# Nanobody changes against an HTH marR-type domain-containing protein

The target was an HTH marR-type domain-containing protein: MVCFGVYSASHAFTQAYRRVLAPWKLTYPQYLVIVALGEQEPRSVKELGEELFLDSGTLSPLIRRLEARGVVSRSRSPHDERVVEVALTDDGRALRSELSVVGAEIARCTGLTEEKARMLLDVVHDLNRVMRTTDEAIAS

The starting nanobody, numbered sequentially along its chain: QVQLQESGGGLVQAGGSLRLSCAASGSIDSIPRMTWYRQAPGKQREWVATMLSSGYILYASSVEGRFTLSRDNAKNTVYLQMNSLKPEDTAVYYCNLLQGDKFYWGQGTQVTVSS

Structure prediction before any mutation:
Amino acid sequence: MVCFGVYSASHAFTQAYRRVLAPWKLTYPQYLVIVALGEQEPRSVKELGEELFLDSGTLSPLIRRLEARGVVSRSRSPHDERVVEVALTDDGRALRSELSVVGAEIARCTGLTEEKARMLLDVVHDLNRVMRTTDEAIAS
Amino acid sequence: QVQLQESGGGLVQAGGSLRLSCAASGSIDSIPRMTWYRQAPGKQREWVATMLSSGYILYASSVEGRFTLSRDNAKNTVYLQMNSLKPEDTAVYYCNLLQGDKFYWGQGTQVTVSS
């Protein structure tokens, strides 16, 4: 049962991340925002939502809380004042570098080898790409 | 209301050793997460080592095997023993503490390793 397997694996990963991130008092979505900004910053709220599959109702309060903790900053785009951009602060970049250990800890908890993790990621990326294209075509 | 004071920085020759201290004062929980970061001129601040509230210790790969983190709970102090120092270890070293959901920073201590 592929669909149930993916559903149950998603739940298991969420619980693993909850335990692993507890020492930093971060939620999984907060961690994902930090990681995404570490790869490329600044990012608009819209860009973050699209990459992370999070709507603005979830994302805006999360970013506000990270800002209150001094991890990110928000500003208006110099190109379009209606666009809010998000970037890591110096403290946030330092925290991002520390969080590099999270990946290894998740690998240990799941038992996934590097090879199996790469194979799984390839399959999931293809699935997400197809399903996103289908959703966009239906919504238009 | 947590204050952090780093000490123990200085000038040392390559291959030498230094011991940094970070003393925490104020309203401290019994065992907070405490972390060292460093920042070289023109570079981003990077993680060095963390002691989690559980006592579990994590090191960045660039310092593993050379640096040792320890804690004296009675003094609310963590120590970073830095051995086999290299010129690339030259940086301002910052202590960081997480209590509640707030991060607290020290002012930093300069470490300079001459070649």

All structures and binding effects described here were computed, not measured.

## 1. Arg33Gly

In the starting design, the first reference, Arg33 in CDR1 lay against target Trp24 and formed a salt bridge with target Glu98. With glycine there, predicted affinity fell sharply, and the complex could not be modelled reliably. Removing the side chain probably cost both the charge pairing and the cover over the tryptophan.

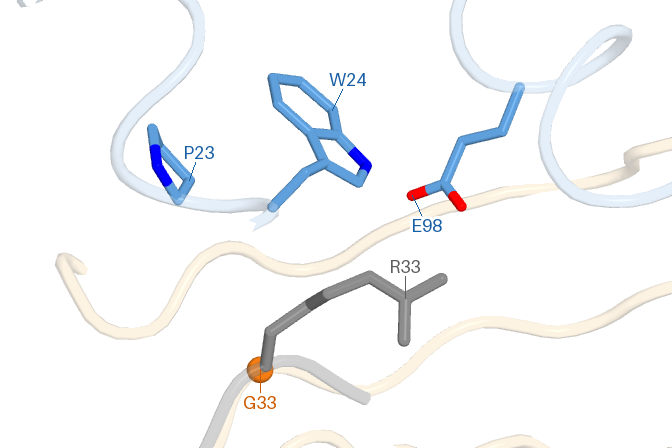
Arg33Gly overlaid on the reference pose near target Pro23, Trp24 and Glu98, with the old side chain gray, the new residue orange and target residues blue. Here and below, any dashes link polar atoms that lie close in one sampled model; the description keeps to bonds found in a majority of the models.

## 2. Asp101Lys

Asp101 in CDR3 made a salt bridge with target Arg65, rested on target Arg69 and hydrogen-bonded to it through the backbone. Reversing the charge brought a steep fall in predicted affinity and left no dependable pose. Lysine was probably repelled by this basic patch, which also includes target Lys25.

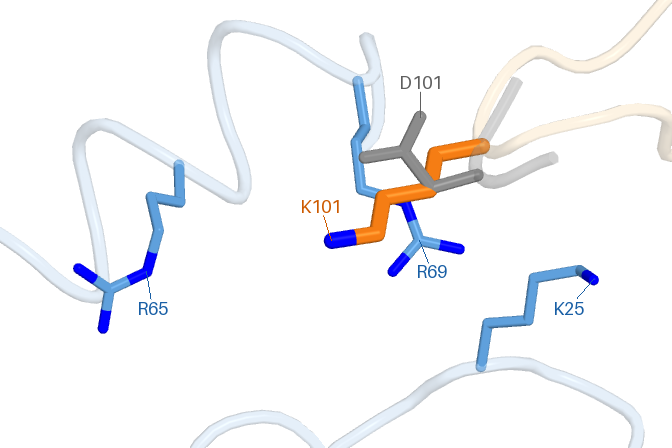
Asp101Lys with target Lys25, Arg65 and Arg69.

## 3. Asp101Leu

The same aspartate, paired with target Arg65 and touching Arg69, became leucine. Predicted affinity rose, and this variant became the reference.

Leu101 gave up the salt bridge but kept the backbone hydrogen bond to Arg69 and packed against both Arg69 and target Lys25. Lysine and arginine have long hydrocarbon stems, and a neutral side chain may lie along them without the cost of partly burying a charge.

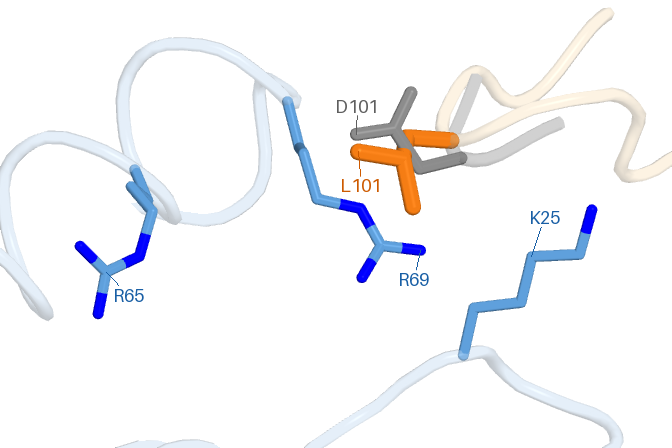
Asp101Leu beside target Lys25, Arg65 and Arg69.

## 4. Tyr56Phe, Leu98Arg and Leu101Ile

Tyr56 in CDR2 only grazed target Glu105. In CDR3, Leu98 sat against target Trp24, and Leu101 against Lys25 and Arg69. Predicted affinity fell a long way, with no trustworthy binding mode. Putting a charge into the nonpolar Trp24 contact is a plausible cause, though the three changes could not be separated.

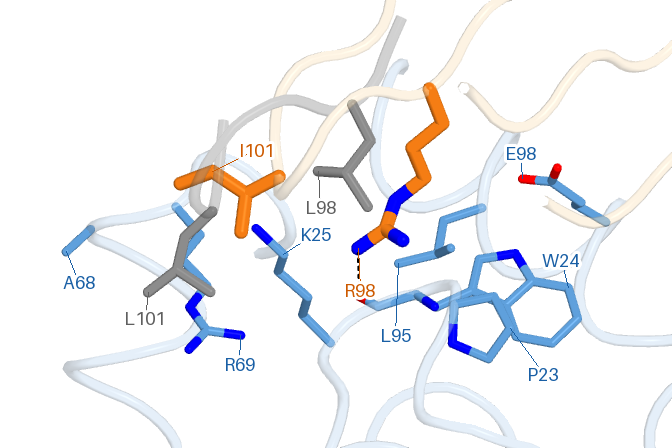
Leu98Arg and Leu101Ile among target residues including Trp24, Lys25, Arg69 and Glu98.

## 5. Pro32Asn

Pro32 in CDR1 had no lasting contact with the target. Asparagine raised predicted affinity, making this variant the new reference.

Asn32 packed against target Lys25, and binder Thr35 gained packing on target Glu98. Two hydrogen bonds disappeared, one from binder Tyr37 to the backbone of target Ala94 and a backbone bond between binder Gly100 and Lys25. Removing proline's rigid ring may have let the loop settle closer, but this mixed exchange does not fully explain the gain.

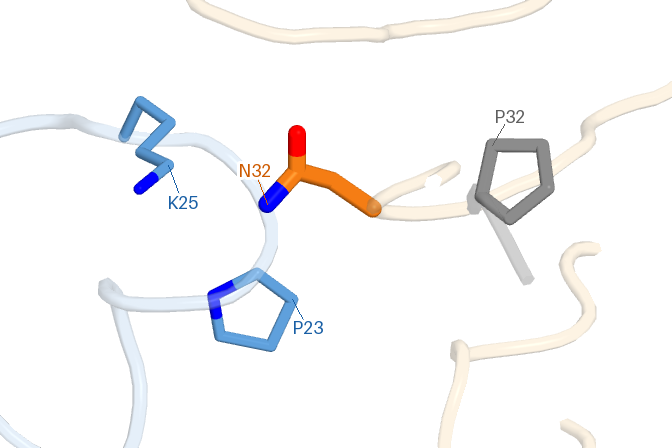
Pro32Asn near target Pro23 and Lys25, with the previous binder overlaid on the new pose.

## 6. Leu52Phe, Leu58Ser and Leu98Val

Leu52 in CDR2 covered target Pro23 and Trp24, and Leu98 also met Trp24. Leu58, in CDR2, merely brushed Trp24, Val101 and Glu105 of the target. The result was a large fall in predicted affinity and an uncertain pose. Enlarging one leucine while shrinking two may have spoiled the fit around Trp24.

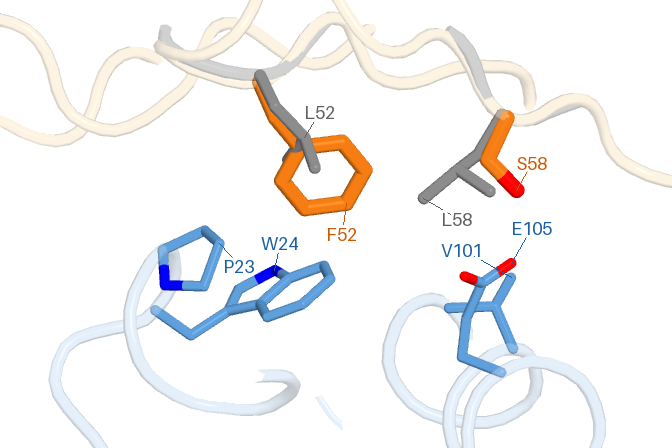
Leu52Phe and Leu58Ser overlaid on the reference pose, with target Pro23, Trp24, Val101 and Glu105.

## 7. Ser53Gln

Ser53 in CDR2 made no consistent target contact. Predicted affinity held about steady with glutamine, and the reference was kept. The longer side chain found no regular partner either, which suggests that this position lies outside the working interface.

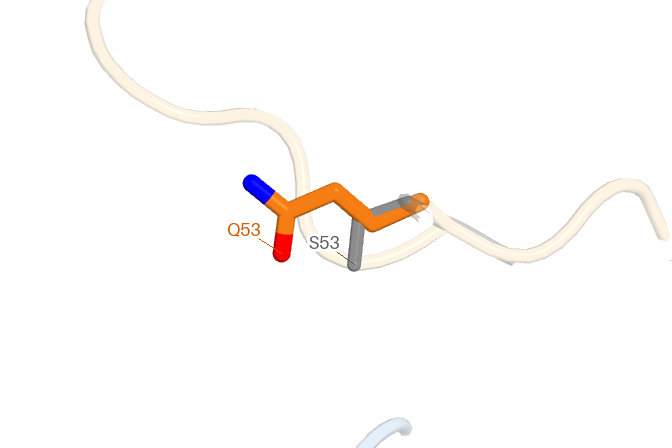
Ser53Gln, with no target residue near enough to draw.

## 8. Gly100Arg

Gly100 in CDR3 only skimmed target Lys25. Arginine sent predicted affinity down steeply, and no convincing complex emerged. So light a contact does not explain the loss. The loop may need glycine's backbone freedom, or another positive charge may be unwelcome near Lys25.

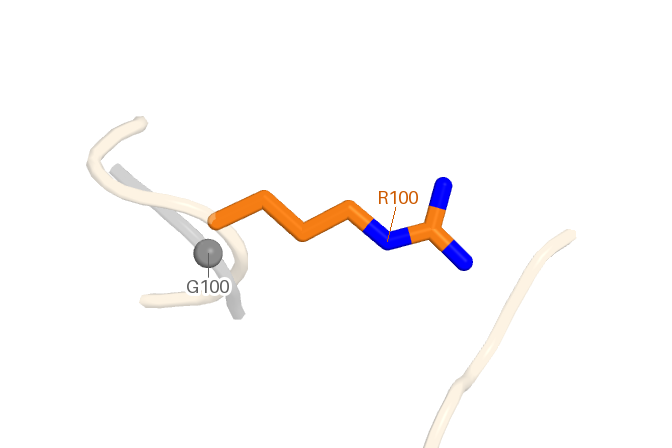
Gly100Arg, with no target residue within drawing range.

## 9. Arg33Glu, Thr35Ser and Leu101Phe

Two CDR1 residues held target Glu98, Arg33 by its salt bridge and Thr35 by a hydrogen bond and packing. Leu101 lay on target Lys25 and Arg69. Predicted affinity fell heavily, leaving the binder's placement unresolved. Repulsion between the new glutamate and Glu98 would fit the earlier loss with glycine at 33, although the other changes may have contributed.

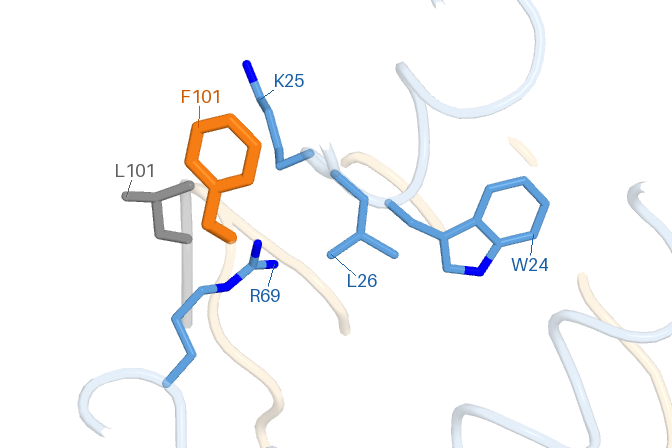
Leu101Phe overlaid on the reference pose, near target Trp24, Lys25, Leu26 and Arg69.

## 10. Tyr56Leu, Leu101Tyr and Phe103Glu

Tyr56 lightly touched target Glu105 and Arg108, Leu101 rested on Lys25 and Arg69, and Phe103 in CDR3 packed against target Leu95. Together the changes produced a large fall in predicted affinity, without a reliable model. Glutamate is a poor partner for a leucine and might also be repelled by target Asp91, but its share of the loss is unknown.

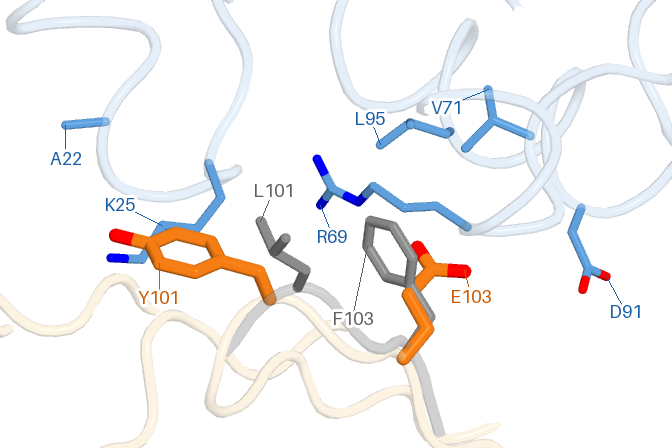
Leu101Tyr and Phe103Glu overlaid on the reference pose, with target residues including Lys25, Arg69, Asp91 and Leu95.

## 11. Thr35Arg, Leu52Thr and Leu101Phe

Thr35 hydrogen-bonded to target Glu98, Leu52 covered Pro23 and Trp24, and Leu101 contacted Lys25 and Arg69. Predicted affinity ended far below that of the reference, and the pose was unclear. Although arginine complements glutamate in charge, it may be too long for a site filled by threonine. Lost packing at 52 or extra bulk at 101 could also be responsible.

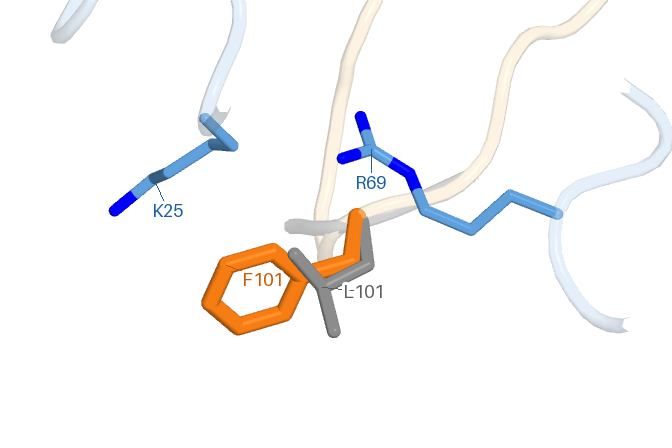
Leu101Phe overlaid on the reference pose beside target Lys25 and Arg69.

## 12. Phe103Leu

Phe103, whose ring lay on target Leu95, was the sole residue changed. Predicted affinity fell markedly, and the binder could not be placed with confidence. Since leucine is also hydrophobic, the site probably depends on the ring's size or flat shape, whether for covering Leu95 or for supporting CDR3.

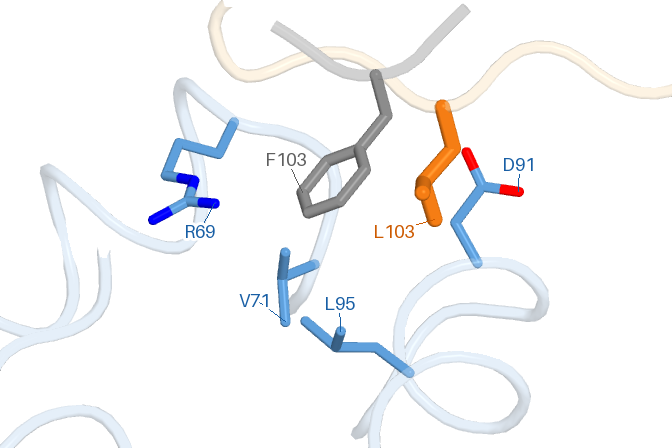
Phe103Leu with target Arg69, Val71, Asp91 and Leu95.

## 13. Ser53Gln, Tyr56Thr and Leu58Tyr

All three changes lay in CDR2. Ser53 had no regular partner, Tyr56 grazed target Glu105 and Arg108, and Leu58 just reached target Trp24, Val101 and Glu105. Predicted affinity rose, and the variant took over as the reference.

Tyr58 packed on Val101 and Glu105 and hydrogen-bonded to Glu105, while Gln53 and Thr56 made no persistent contacts. Tyrosine suits such a stretch of helix, offering a ring to the valine and a hydroxyl to the carboxylate. It is the likeliest contributor, especially as Ser53Gln alone had made little difference, but it was never separated from Tyr56Thr.

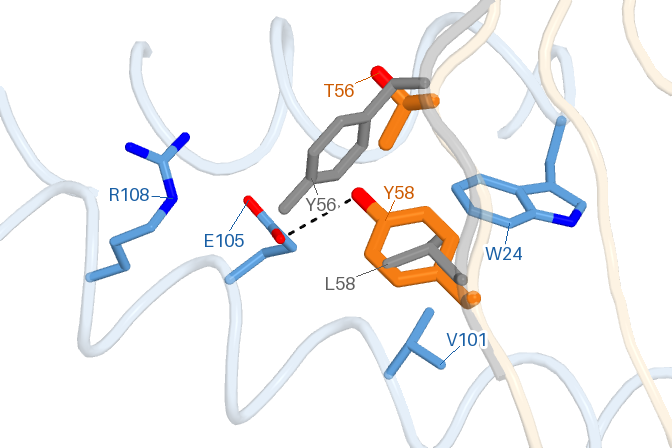
Leu58Tyr and Tyr56Thr with target Trp24, Val101, Glu105 and Arg108.

## 14. Thr50Arg, Leu52Trp and Gly100Asp

Thr50 in CDR2 hydrogen-bonded to target Glu98, Leu52 sat on Pro23 and Trp24, and Gly100 made glancing contact with Lys25. A steep fall in predicted affinity followed, with no credible pose. Two much larger residues may have crowded the interface. Glycine was also lost again at 100, so a disturbed CDR3 is another possibility.

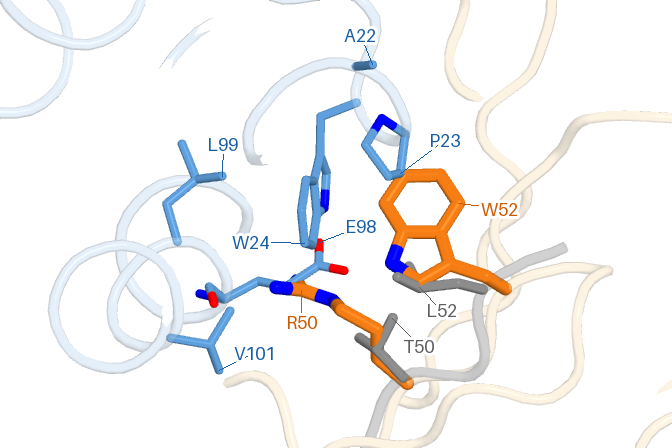
Leu52Trp and Thr50Arg overlaid on the reference pose, with target residues including Pro23, Trp24, Glu98 and Val101.

## 15. Thr35Phe, Leu98Ile and Leu101Pro

Thr35 bonded to target Glu98, Leu98 met Trp24, and Leu101 packed on Lys25 and Arg69, with a backbone hydrogen bond to the latter. Predicted affinity fell substantially, and the modelled complex was unreliable. Phenylalanine lacks threonine's hydroxyl, isoleucine branches differently from leucine, and proline restricts the backbone, so any of them could have done harm.

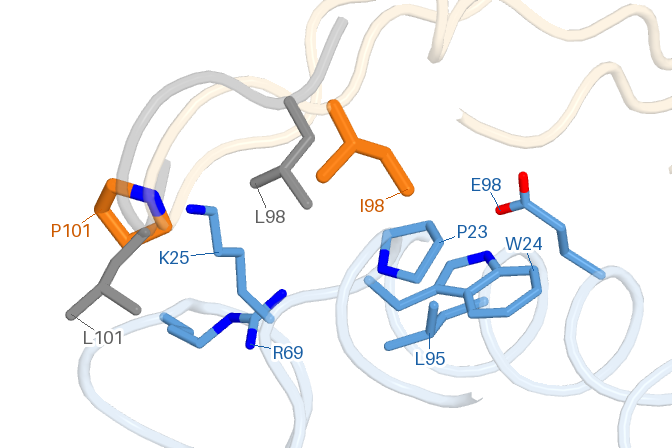
Leu98Ile and Leu101Pro among target residues including Trp24, Lys25, Arg69 and Leu95.

## 16. Leu101Gln

Leu101, lying against target Lys25 and Arg69, was exchanged for a polar residue of similar size. Predicted affinity was essentially unchanged, so the reference retained leucine.

Gln101 kept the packing and backbone bond with Arg69 and added another hydrogen bond to it, but no longer packed on Lys25. These effects may have cancelled out. The position therefore seemed to favor a neutral, medium-sized residue, whether or not it was hydrophobic.

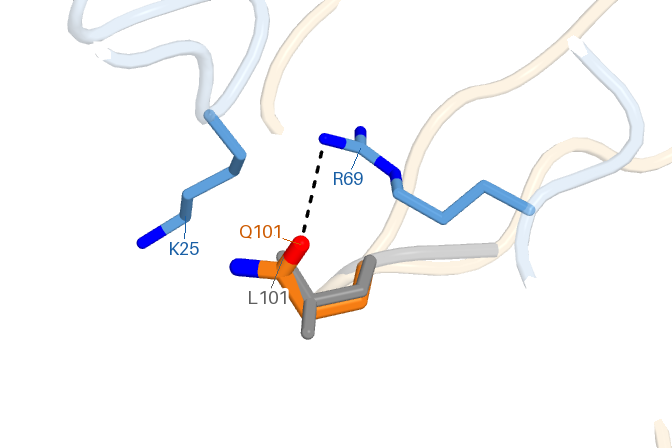
Leu101Gln beside target Lys25 and Arg69.

## 17. Leu52Val, Leu98Glu and Phe103Glu

Leu52 packed against target Pro23 and Trp24, Leu98 against Trp24, and Phe103 against Leu95. Predicted affinity fell drastically, and no well-defined pose remained. Shortening one nonpolar side chain and charging two probably stripped away much of the hydrophobic contact, though no single change could be blamed.

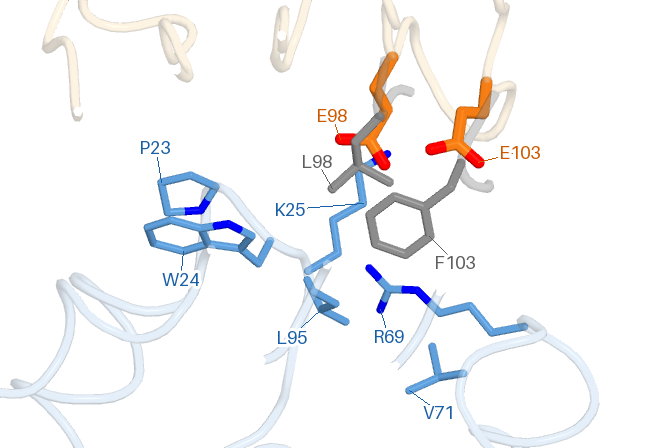
Leu98Glu and Phe103Glu with target residues including Pro23, Trp24, Arg69 and Leu95.

## The best design and what this target wants

Variant 13 was the best overall, carrying Pro32Asn, Ser53Gln, Tyr56Thr, Leu58Tyr and Asp101Leu. Its predicted affinity was far above that of the starting design, and its interface was modelled with confidence.

Its sequence: QVQLQESGGGLVQAGGSLRLSCAASGSIDSINRMTWYRQAPGKQREWVATMLQSGTIYYASSVEGRFTLSRDNAKNTVYLQMNSLKPEDTAVYYCNLLQGLKFYWGQGTQVTVSS

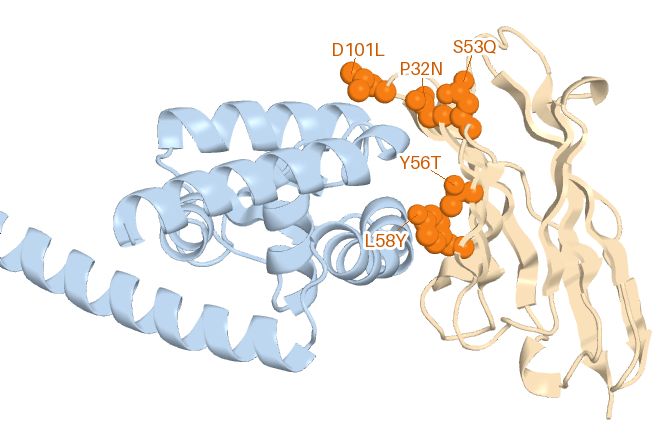
The whole final complex, with the target pale blue, the binder pale orange and side chains that differ from the start as orange spheres.

The predictions favor a polar cluster around target Glu98: a positive Arg33 with hydroxyl groups from binder Thr35, Tyr37 and Thr50. Framework residues held the same part of the target, with Arg45 and Trp105 bonding to Asp91, and Trp47 lying across Ser97, Glu98 and Val101. These framework positions were never varied.

The nonpolar contacts appear to need a close fit, with binder Leu52 and Leu98 on target Trp24 and the ring of Phe103 on target Leu95. Every variant that altered them lost predicted affinity, although only position 103 was tested alone.

At the edges, the predictions favor leucine or glutamine at binder position 101 against target Arg69, asparagine at 32 against Lys25, and probably tyrosine at 58 against Val101 and Glu105. Positions 53 and 56 seem to need no direct contact.

The predictions argue most directly against removing Arg33, replacing Phe103 with leucine, or putting a positive residue at 100 or 101. Bulky residues at 35, 50 and 52 and charges at 98 or 103 also look risky, but that evidence came only from combined changes.